# Tuning a minibinder against diamine acetyltransferase 1

A tyrosine flanked by leucines marks a β-strand on diamine acetyltransferase 1, the enzyme that acetylates spermidine and spermine. That strand and a nearby helix form the site for a 65-residue minibinder.

Target: MSNFILRKADPKDVSDILRLIKELAKFEKMEEQVILTEKELLEDGFGDHPFYHCVVAEVPEDKQSSDGYTVIGFAMYYFTYDPWIGKLLYLEDFYVMKEFRGYGIGSDILKVLSETAVKTAVACTSS

Starting binder: LPRHRHRHAVINITEESEPDEKGNRRYELELIIFDPDKPEPEIYEITLRFNEDGEVVEFDIRRIQ

Computed backbone of the complex, before any changes:
């Protein structure tokens, strides 16, 4: 499976992201603890003061999941500060649907986030 | 509400080079993956090189723990 892409999420992805959050929580037997709504997820990620960033993994429609989804993975991250290390990218959740594992999507997510960390640090230090 | 422990990761930049003769910059990063089911985290060293246009021209990742 090499026809996937990784892209920044946009507001239309919110329902897919919440679905994937719940799938990850269900695997961990914690689904009932997901109290986040689509409205909150939308505002918190795409409003005036984003609290998180998200990358999604997307496949073409002819490679969609057995349940008919084309957004099949996500990584939720944010920038934070460690008093011993300094700036860091904190990857809170990442998840790829089981039927799409083993194709390098996870490692490609980590590559994209590493690139993002560098680009963000450069942007913050420019004078 | 309580946050339950789960697998997560952190990425930080550990080194940045001066531009080389082609204007490319090299960055070293540390990736640490925490897994609550394991006694110690996995630690990776990442090397990234960007050209002047911001395109990645080198990427390497190796596990060091």
């Amino acid at each position: 499976m090499s026809n996937f892409i990784l892209r920044k999420a946009d507001p239309k992805d919110v329902s897919d992201i919440l679905r994937l959050i719940k799938e990850l929580a269900k695997f961990e037997k914690m689904e009932e603890q997901v109290i986040l709504t689509e409205k909150e997820l939308l505002e918190d990620g795409f409003g005036d003061h984003p609290f998180y960033h998200c990358v999604v993994a997307e496949v073409p429609e002819d490679k969609q999941s057995s349940d008919g989804y084309t957004v099949i993975g996500f990584a939720m991250y944010y920038f934070t500060y460690d008093p011993w290390i300094g700036k860091l990218l904190y990857l809170e959740d990442f998840y790829v649907m089981k039927e799409f594992r083993g194709y390098g999507i996870g490692s490609d997510i980590l590559k994209v986030l590493s690139e993002t960390a560098v680009k963000t640090a450069v942007a913050c230090t420019s004078s | 509400l309580p946050r339950h422990r789960h697998r997560h990761a952190v990425i930080n930049i550990t080194e940045e080079s001066e531009p080389d003769e082609k204007g490319n910059r090299r960055y070293e990063l540390e990736l640490i993956i925490f897994d609550p089911d394991k006694p110690e985290p996995e630690i990776y060293e990442i090397t990234l090189r960007f050209n002047e246009d911001g395109e990645v021209v080198e990427f390497d990742i190796r596990r060091i723990q």

The binder's first strand pairs with the target's, with backbone hydrogen bonds from binder Ala9 and Ile11 to target Leu91 and Leu89. Its other strands rest against target residues from Leu110 to Val122. Every structure and outcome here comes from prediction, and none from experiment. Each round modifies the best design so far, called the reference.

## Round 1: Leu31→Pro

This substitution is predicted to be deleterious. Proline still touches target Leu110 from the binder's second strand, but binder His8 loses its hydrogen bond to target Tyr90. Proline has no backbone NH and probably distorts the sheet.

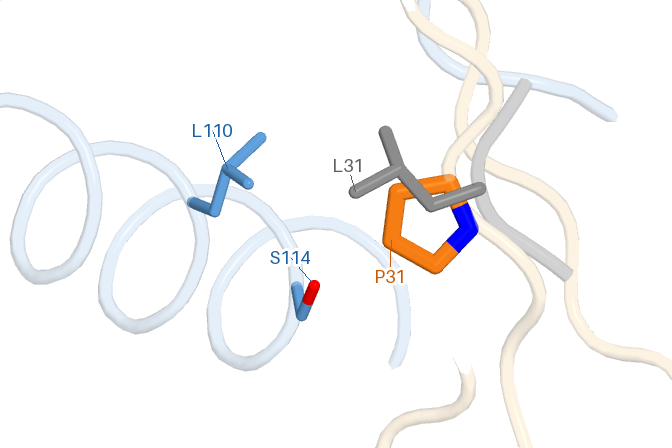
Leu31→Pro, with the old side chain gray, the new one orange, and target Leu110 and Ser114 blue. The close-ups each come from a single predicted structure, whose polar contacts are dashed; only those that persist from model to model count as bonds in the text.

## Round 2: His6→Lys/Phe59→Asp

The pair is predicted to be neutral and is set aside. On the first strand, Lys6 replaces a hydrogen bond to target Asp93 with a salt bridge. On the fourth, Asp59 stays against target Lys111 and forms another. The cost of stripping water from these charges may cancel their attraction.

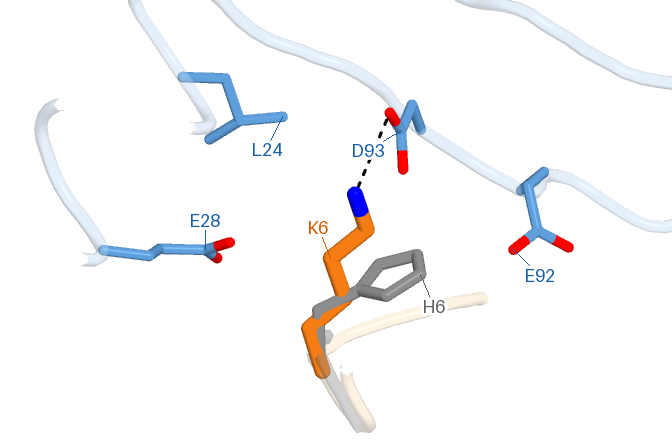
His6→Lys near target Leu24, Glu28, Glu92 and Asp93.

## Round 3: Leu31→Lys

Predicted affinity is lower. Lysine reaches target Leu110 as leucine does, but binder Ile11 slips away from target Leu113 and Ser114. A charged group is likely a poor fit for this nonpolar patch.

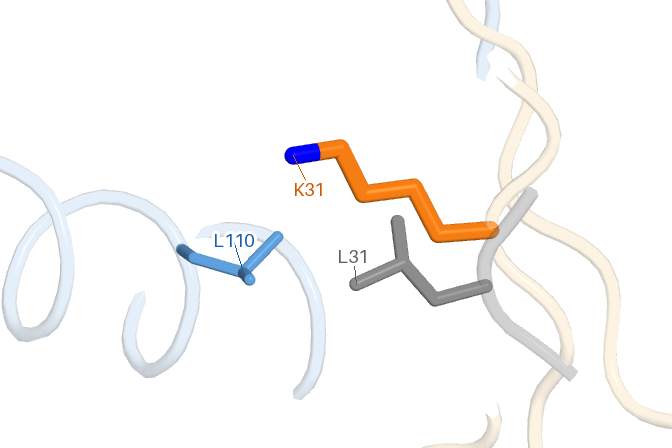
Leu31→Lys beside target Leu110.

## Round 4: His4→Val

The calculation shows no clear preference, so the reference stands. His4, early in the first strand, has no consistent target partner, and valine only grazes target Met30, apparently too lightly to matter.

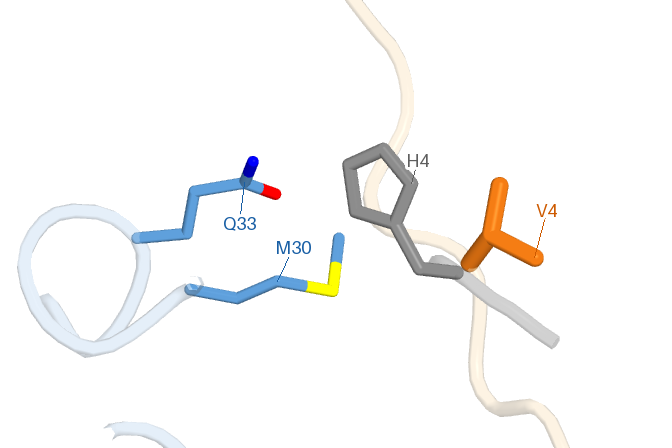
His4→Val with target Met30 and Gln33.

## Round 5: Arg3→Ala

Predicted affinity is essentially unchanged, and arginine stays. Either side chain at this loop position merely brushes target Glu92, suggesting that the positive charge contributes little.

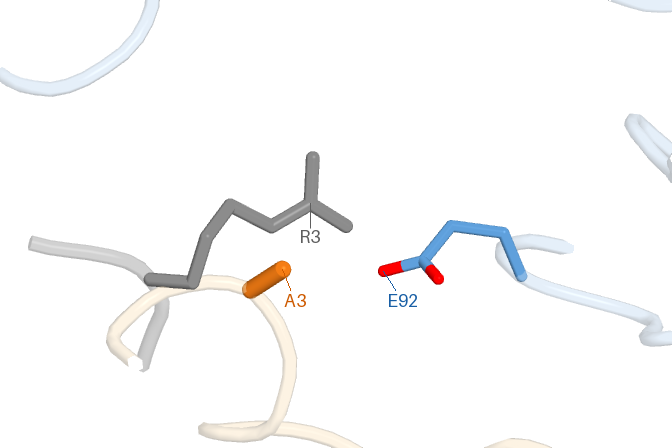
Arg3→Ala near target Glu92.

## Round 6: Leu29→His

This change is strongly disfavored by the calculation. Leu29, on the second strand, nestles against target Ser114 and Val118. With histidine, the binder cannot be placed reliably, so there are no new contacts to read. Burying a polar ring against the helix is a plausible cause.

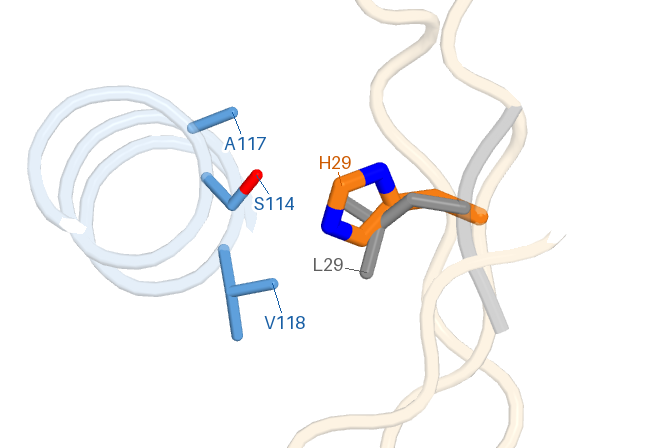
Leu29→His with target Ser114, Ala117 and Val118.

## Round 7: Leu1→Tyr/Ile11→Tyr

Together these are predicted to be neutral, and neither is kept. The terminal residue loses a glancing touch on target Ile85. Tyr11 preserves isoleucine's contacts and adds packing and a hydrogen bond with target Leu110. Binder Leu31 loses its own contact with Leu110, so the gain may be only an exchange.

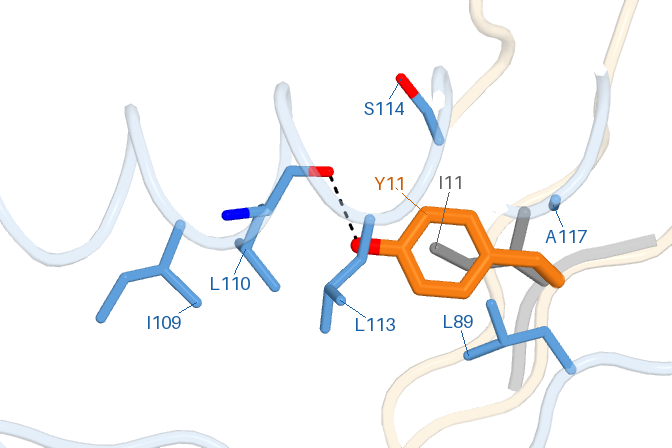
Ile11→Tyr among target Leu89, Leu110, Leu113 and Ser114.

## Round 8: Val10→Met/Tyr27→Ile

The variant is inferior by the score. Met10 covers target Leu88 and Tyr90 as valine does, while Ile27, on the second strand, keeps target Val118 but gives up Val122. Binder Ile11 and Phe50 also lose contacts. Thinner packing may explain the drop, though neither substitution can be singled out.

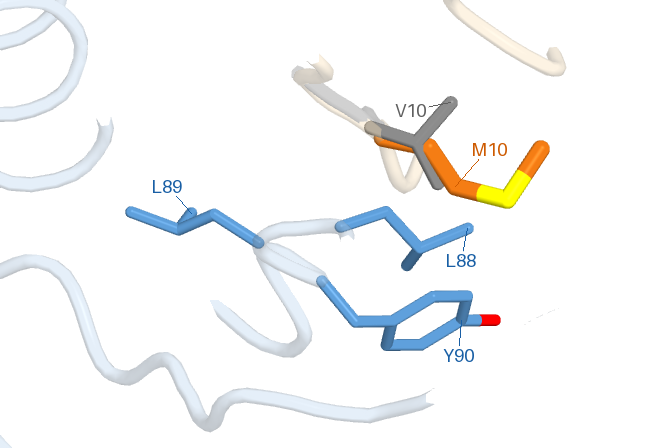
Val10→Met beside target Leu88, Leu89 and Tyr90.

## Round 9: His4→Trp

Tryptophan is about level with the reference by the score and is not adopted. Neither ring holds a steady contact with the target, so the added bulk seems to go unused.

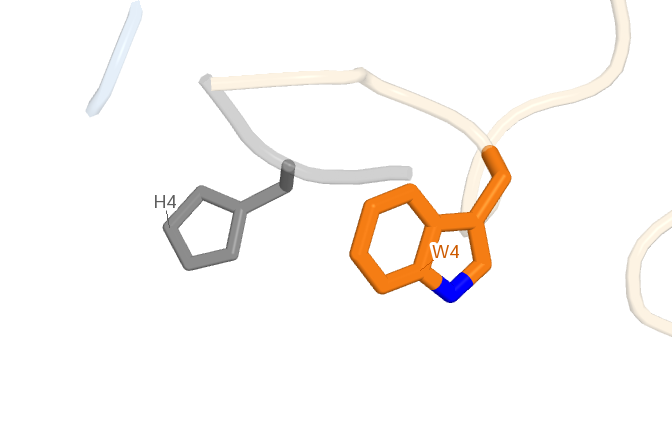
His4→Trp, with the old binder laid onto the new pose and no target residue close enough to draw.

## Round 10: His4→Trp/Leu31→Phe

Predicted affinity holds steady, leaving the reference in place. Trp4 again finds no partner, and Phe31 takes over leucine's contact with target Leu110. Binder Ile46 and Ile61 also reach Leu110, while Ile11 leaves target Ser114. Position 31 appears to have room for a ring.

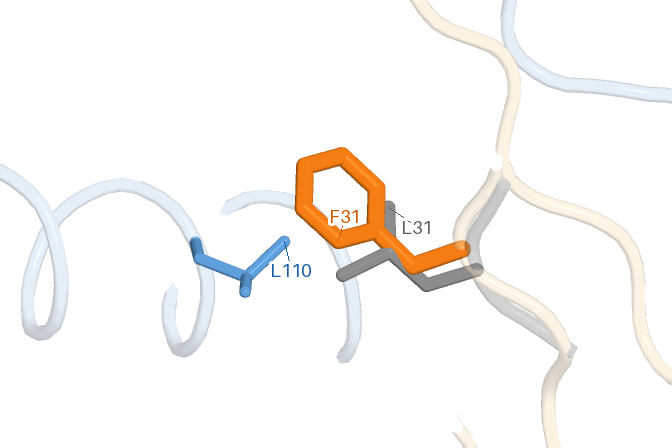
Leu31→Phe beside target Leu110.

## Round 11: Phe50→Ile/Phe59→Asn

This combination is predicted to be neutral and is dropped. On the third strand, Phe50 spans target Glu115, Val118 and Lys119, whereas isoleucine reaches only Val118. Asn59 stays against target Lys111 and hydrogen-bonds to its backbone and to Glu115, perhaps offsetting the lost packing.

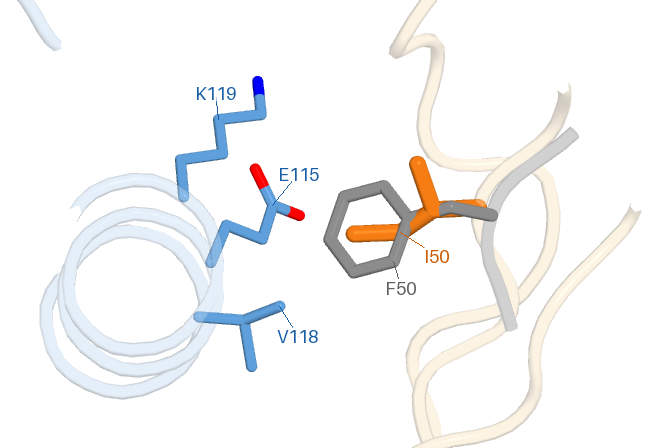
Phe50→Ile with target Glu115, Val118 and Lys119.

## Round 12: Leu31→Tyr

The calculation neither favors nor disfavors tyrosine, so leucine remains. Both lie against target Leu110. Considering the earlier variants, this position seems to accept large, uncharged side chains that suit a strand.

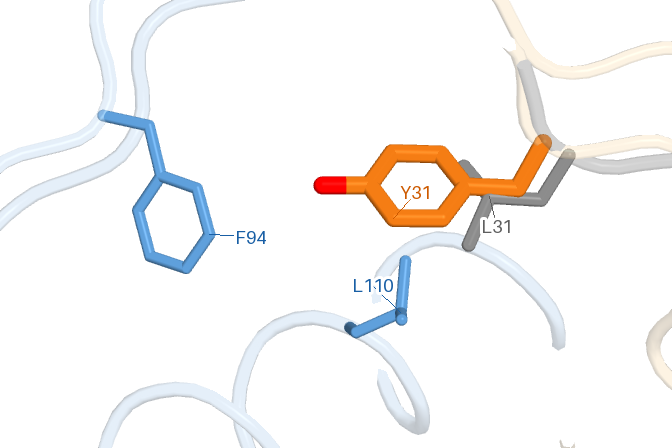
Leu31→Tyr near target Phe94 and Leu110.

## Round 13: His6→Phe

This substitution is predicted to stabilize the complex, and the variant becomes the reference. Histidine's hydrogen bond to target Asp93 gives way to packing against Leu91 and Phe94, plus a backbone hydrogen bond with Phe94.

Binder His4 now pairs with the backbone of target Val96 and touches Arg101, and binder Pro2 meets target Leu110, although His8 lets go of target Tyr90. The nonpolar ring seems to anchor the binder's first strand so that it pairs farther along the target's.

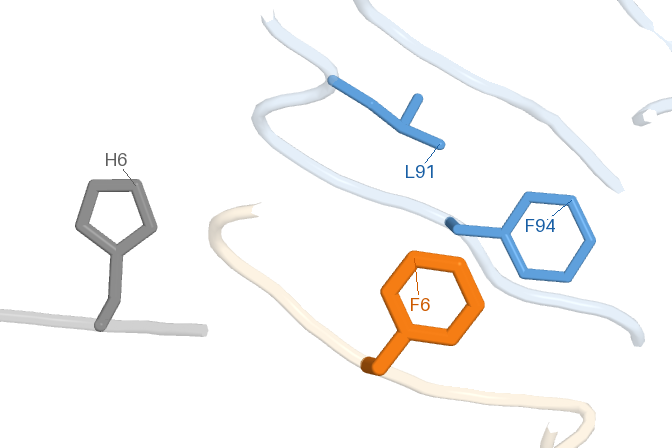
His6→Phe with target Leu91 and Phe94, the old binder laid onto the new pose.

## Round 14: Phe50→Asp/Phe59→Glu

The pair is predicted to destabilize the complex. The two phenylalanines cover target Leu110, Lys111, Glu115, Val118 and Lys119, but neither acid keeps a lasting contact. The binder shifts and loses its pairing with target Val96. Lost nonpolar surface and repulsion from Glu115 could both contribute.

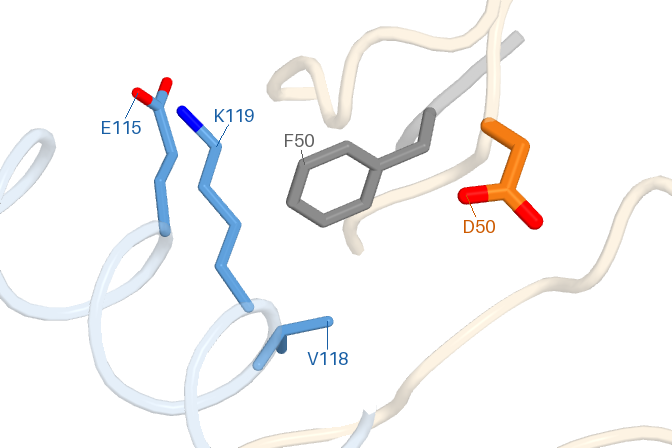
Phe50→Asp with target Glu115, Val118 and Lys119.

## Round 15: Asn12→Val

Valine is predicted to be neutral and is not carried forward. Asn12 touches target Ile85 and Leu88 from the first strand, while valine keeps only Ile85. Its preference for β-strands may balance that loss.

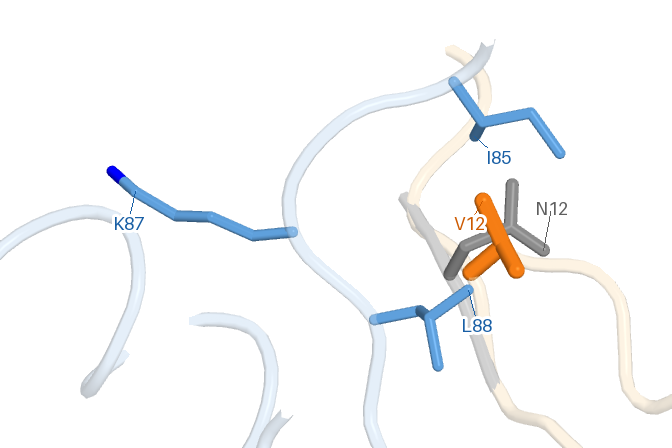
Asn12→Val near target Ile85, Lys87 and Leu88.

## Round 16: Arg3→Phe/Phe50→Leu

Predicted affinity is higher, and both substitutions join Phe6 in the reference. Where Arg3 only skims target Phe94, Phe3 settles against Phe94, Gly106 and Leu110, taking over the last from binder Pro2. Leu50 gives up most of phenylalanine's packing, leaving a faint touch on target Val118. The contacts point to Phe3 as the source of the gain, but neither change is tested alone.

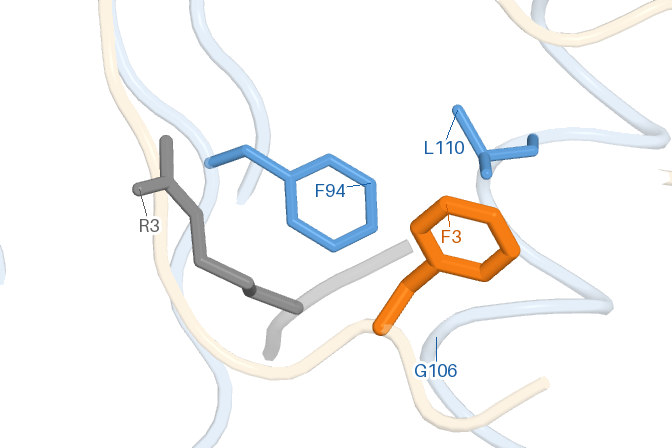
Arg3→Phe among target Phe94, Gly106 and Leu110.

## Round 17: His4→Tyr

By the score this is roughly a tie, so histidine stays. Both residues bond to the backbone of target Val96 and lean on Arg101. A main-chain hydrogen bond probably depends little on which ring is attached.

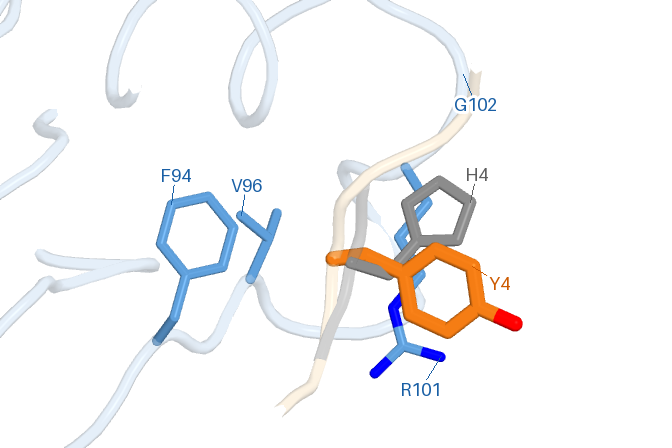
His4→Tyr with target Phe94, Val96, Arg101 and Gly102.

## Round 18: Phe6→Arg

Arginine is disfavored by the calculation. It forms salt bridges with target Glu28 and Asp93 and touches Met30, but forfeits the packing on Leu91 and Phe94 and the backbone bond to Phe94. Binder Phe3 loses its contacts too. The charge pairs apparently cannot replace that nonpolar cluster.

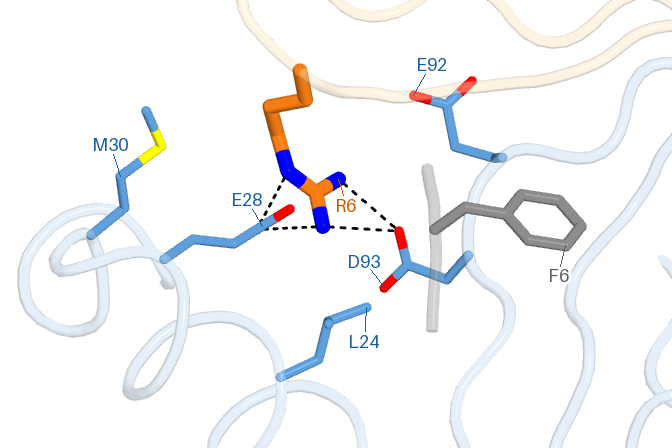
Phe6→Arg near target Glu28, Met30 and Asp93, the old binder laid onto the new pose.

## The final design

The best design comes from round 16 and carries Arg3→Phe/His6→Phe/Phe50→Leu. It is far superior to the start by the score, and its interface is predicted with confidence.

Final binder: LPFHRFRHAVINITEESEPDEKGNRRYELELIIFDPDKPEPEIYEITLRLNEDGEVVEFDIRRIQ

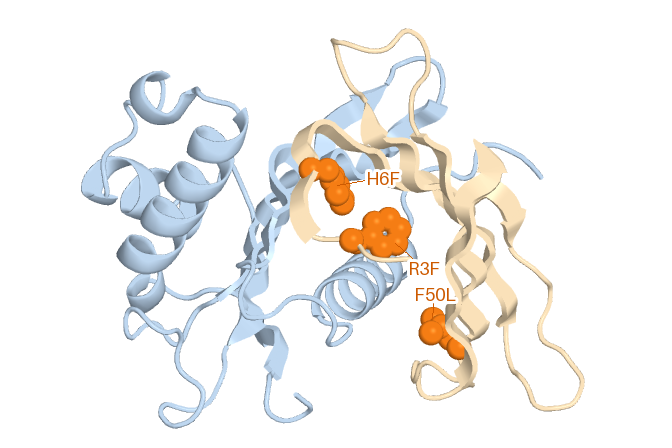
The final complex, with the target pale blue, the binder pale orange and the side chains that differ from the start as orange spheres.

## What this target wants

The predictions favor a binder strand paired along the target from Leu89 to Val96, using the backbones of binder positions 4, 6, 8, 9 and 11. They favor phenylalanine at position 6, against target Leu91 and Phe94, and probably another at position 3, against target Phe94, Gly106 and Leu110. The side chain at position 4 seems to matter little.

Along the target helix, they favor nonpolar cover: leucine at binder position 29 against Ser114 and Val118, and leucine or an aromatic ring at 31 against Leu110. Binder Val10 and Tyr27 are best retained as a pair. Position 50 tolerates smaller hydrophobic residues, and 59 some polar ones, in the combinations tried.

The calculations argue against histidine at 29, proline or lysine at 31, acids at both 50 and 59, and trading the ring at 6 for salt bridges.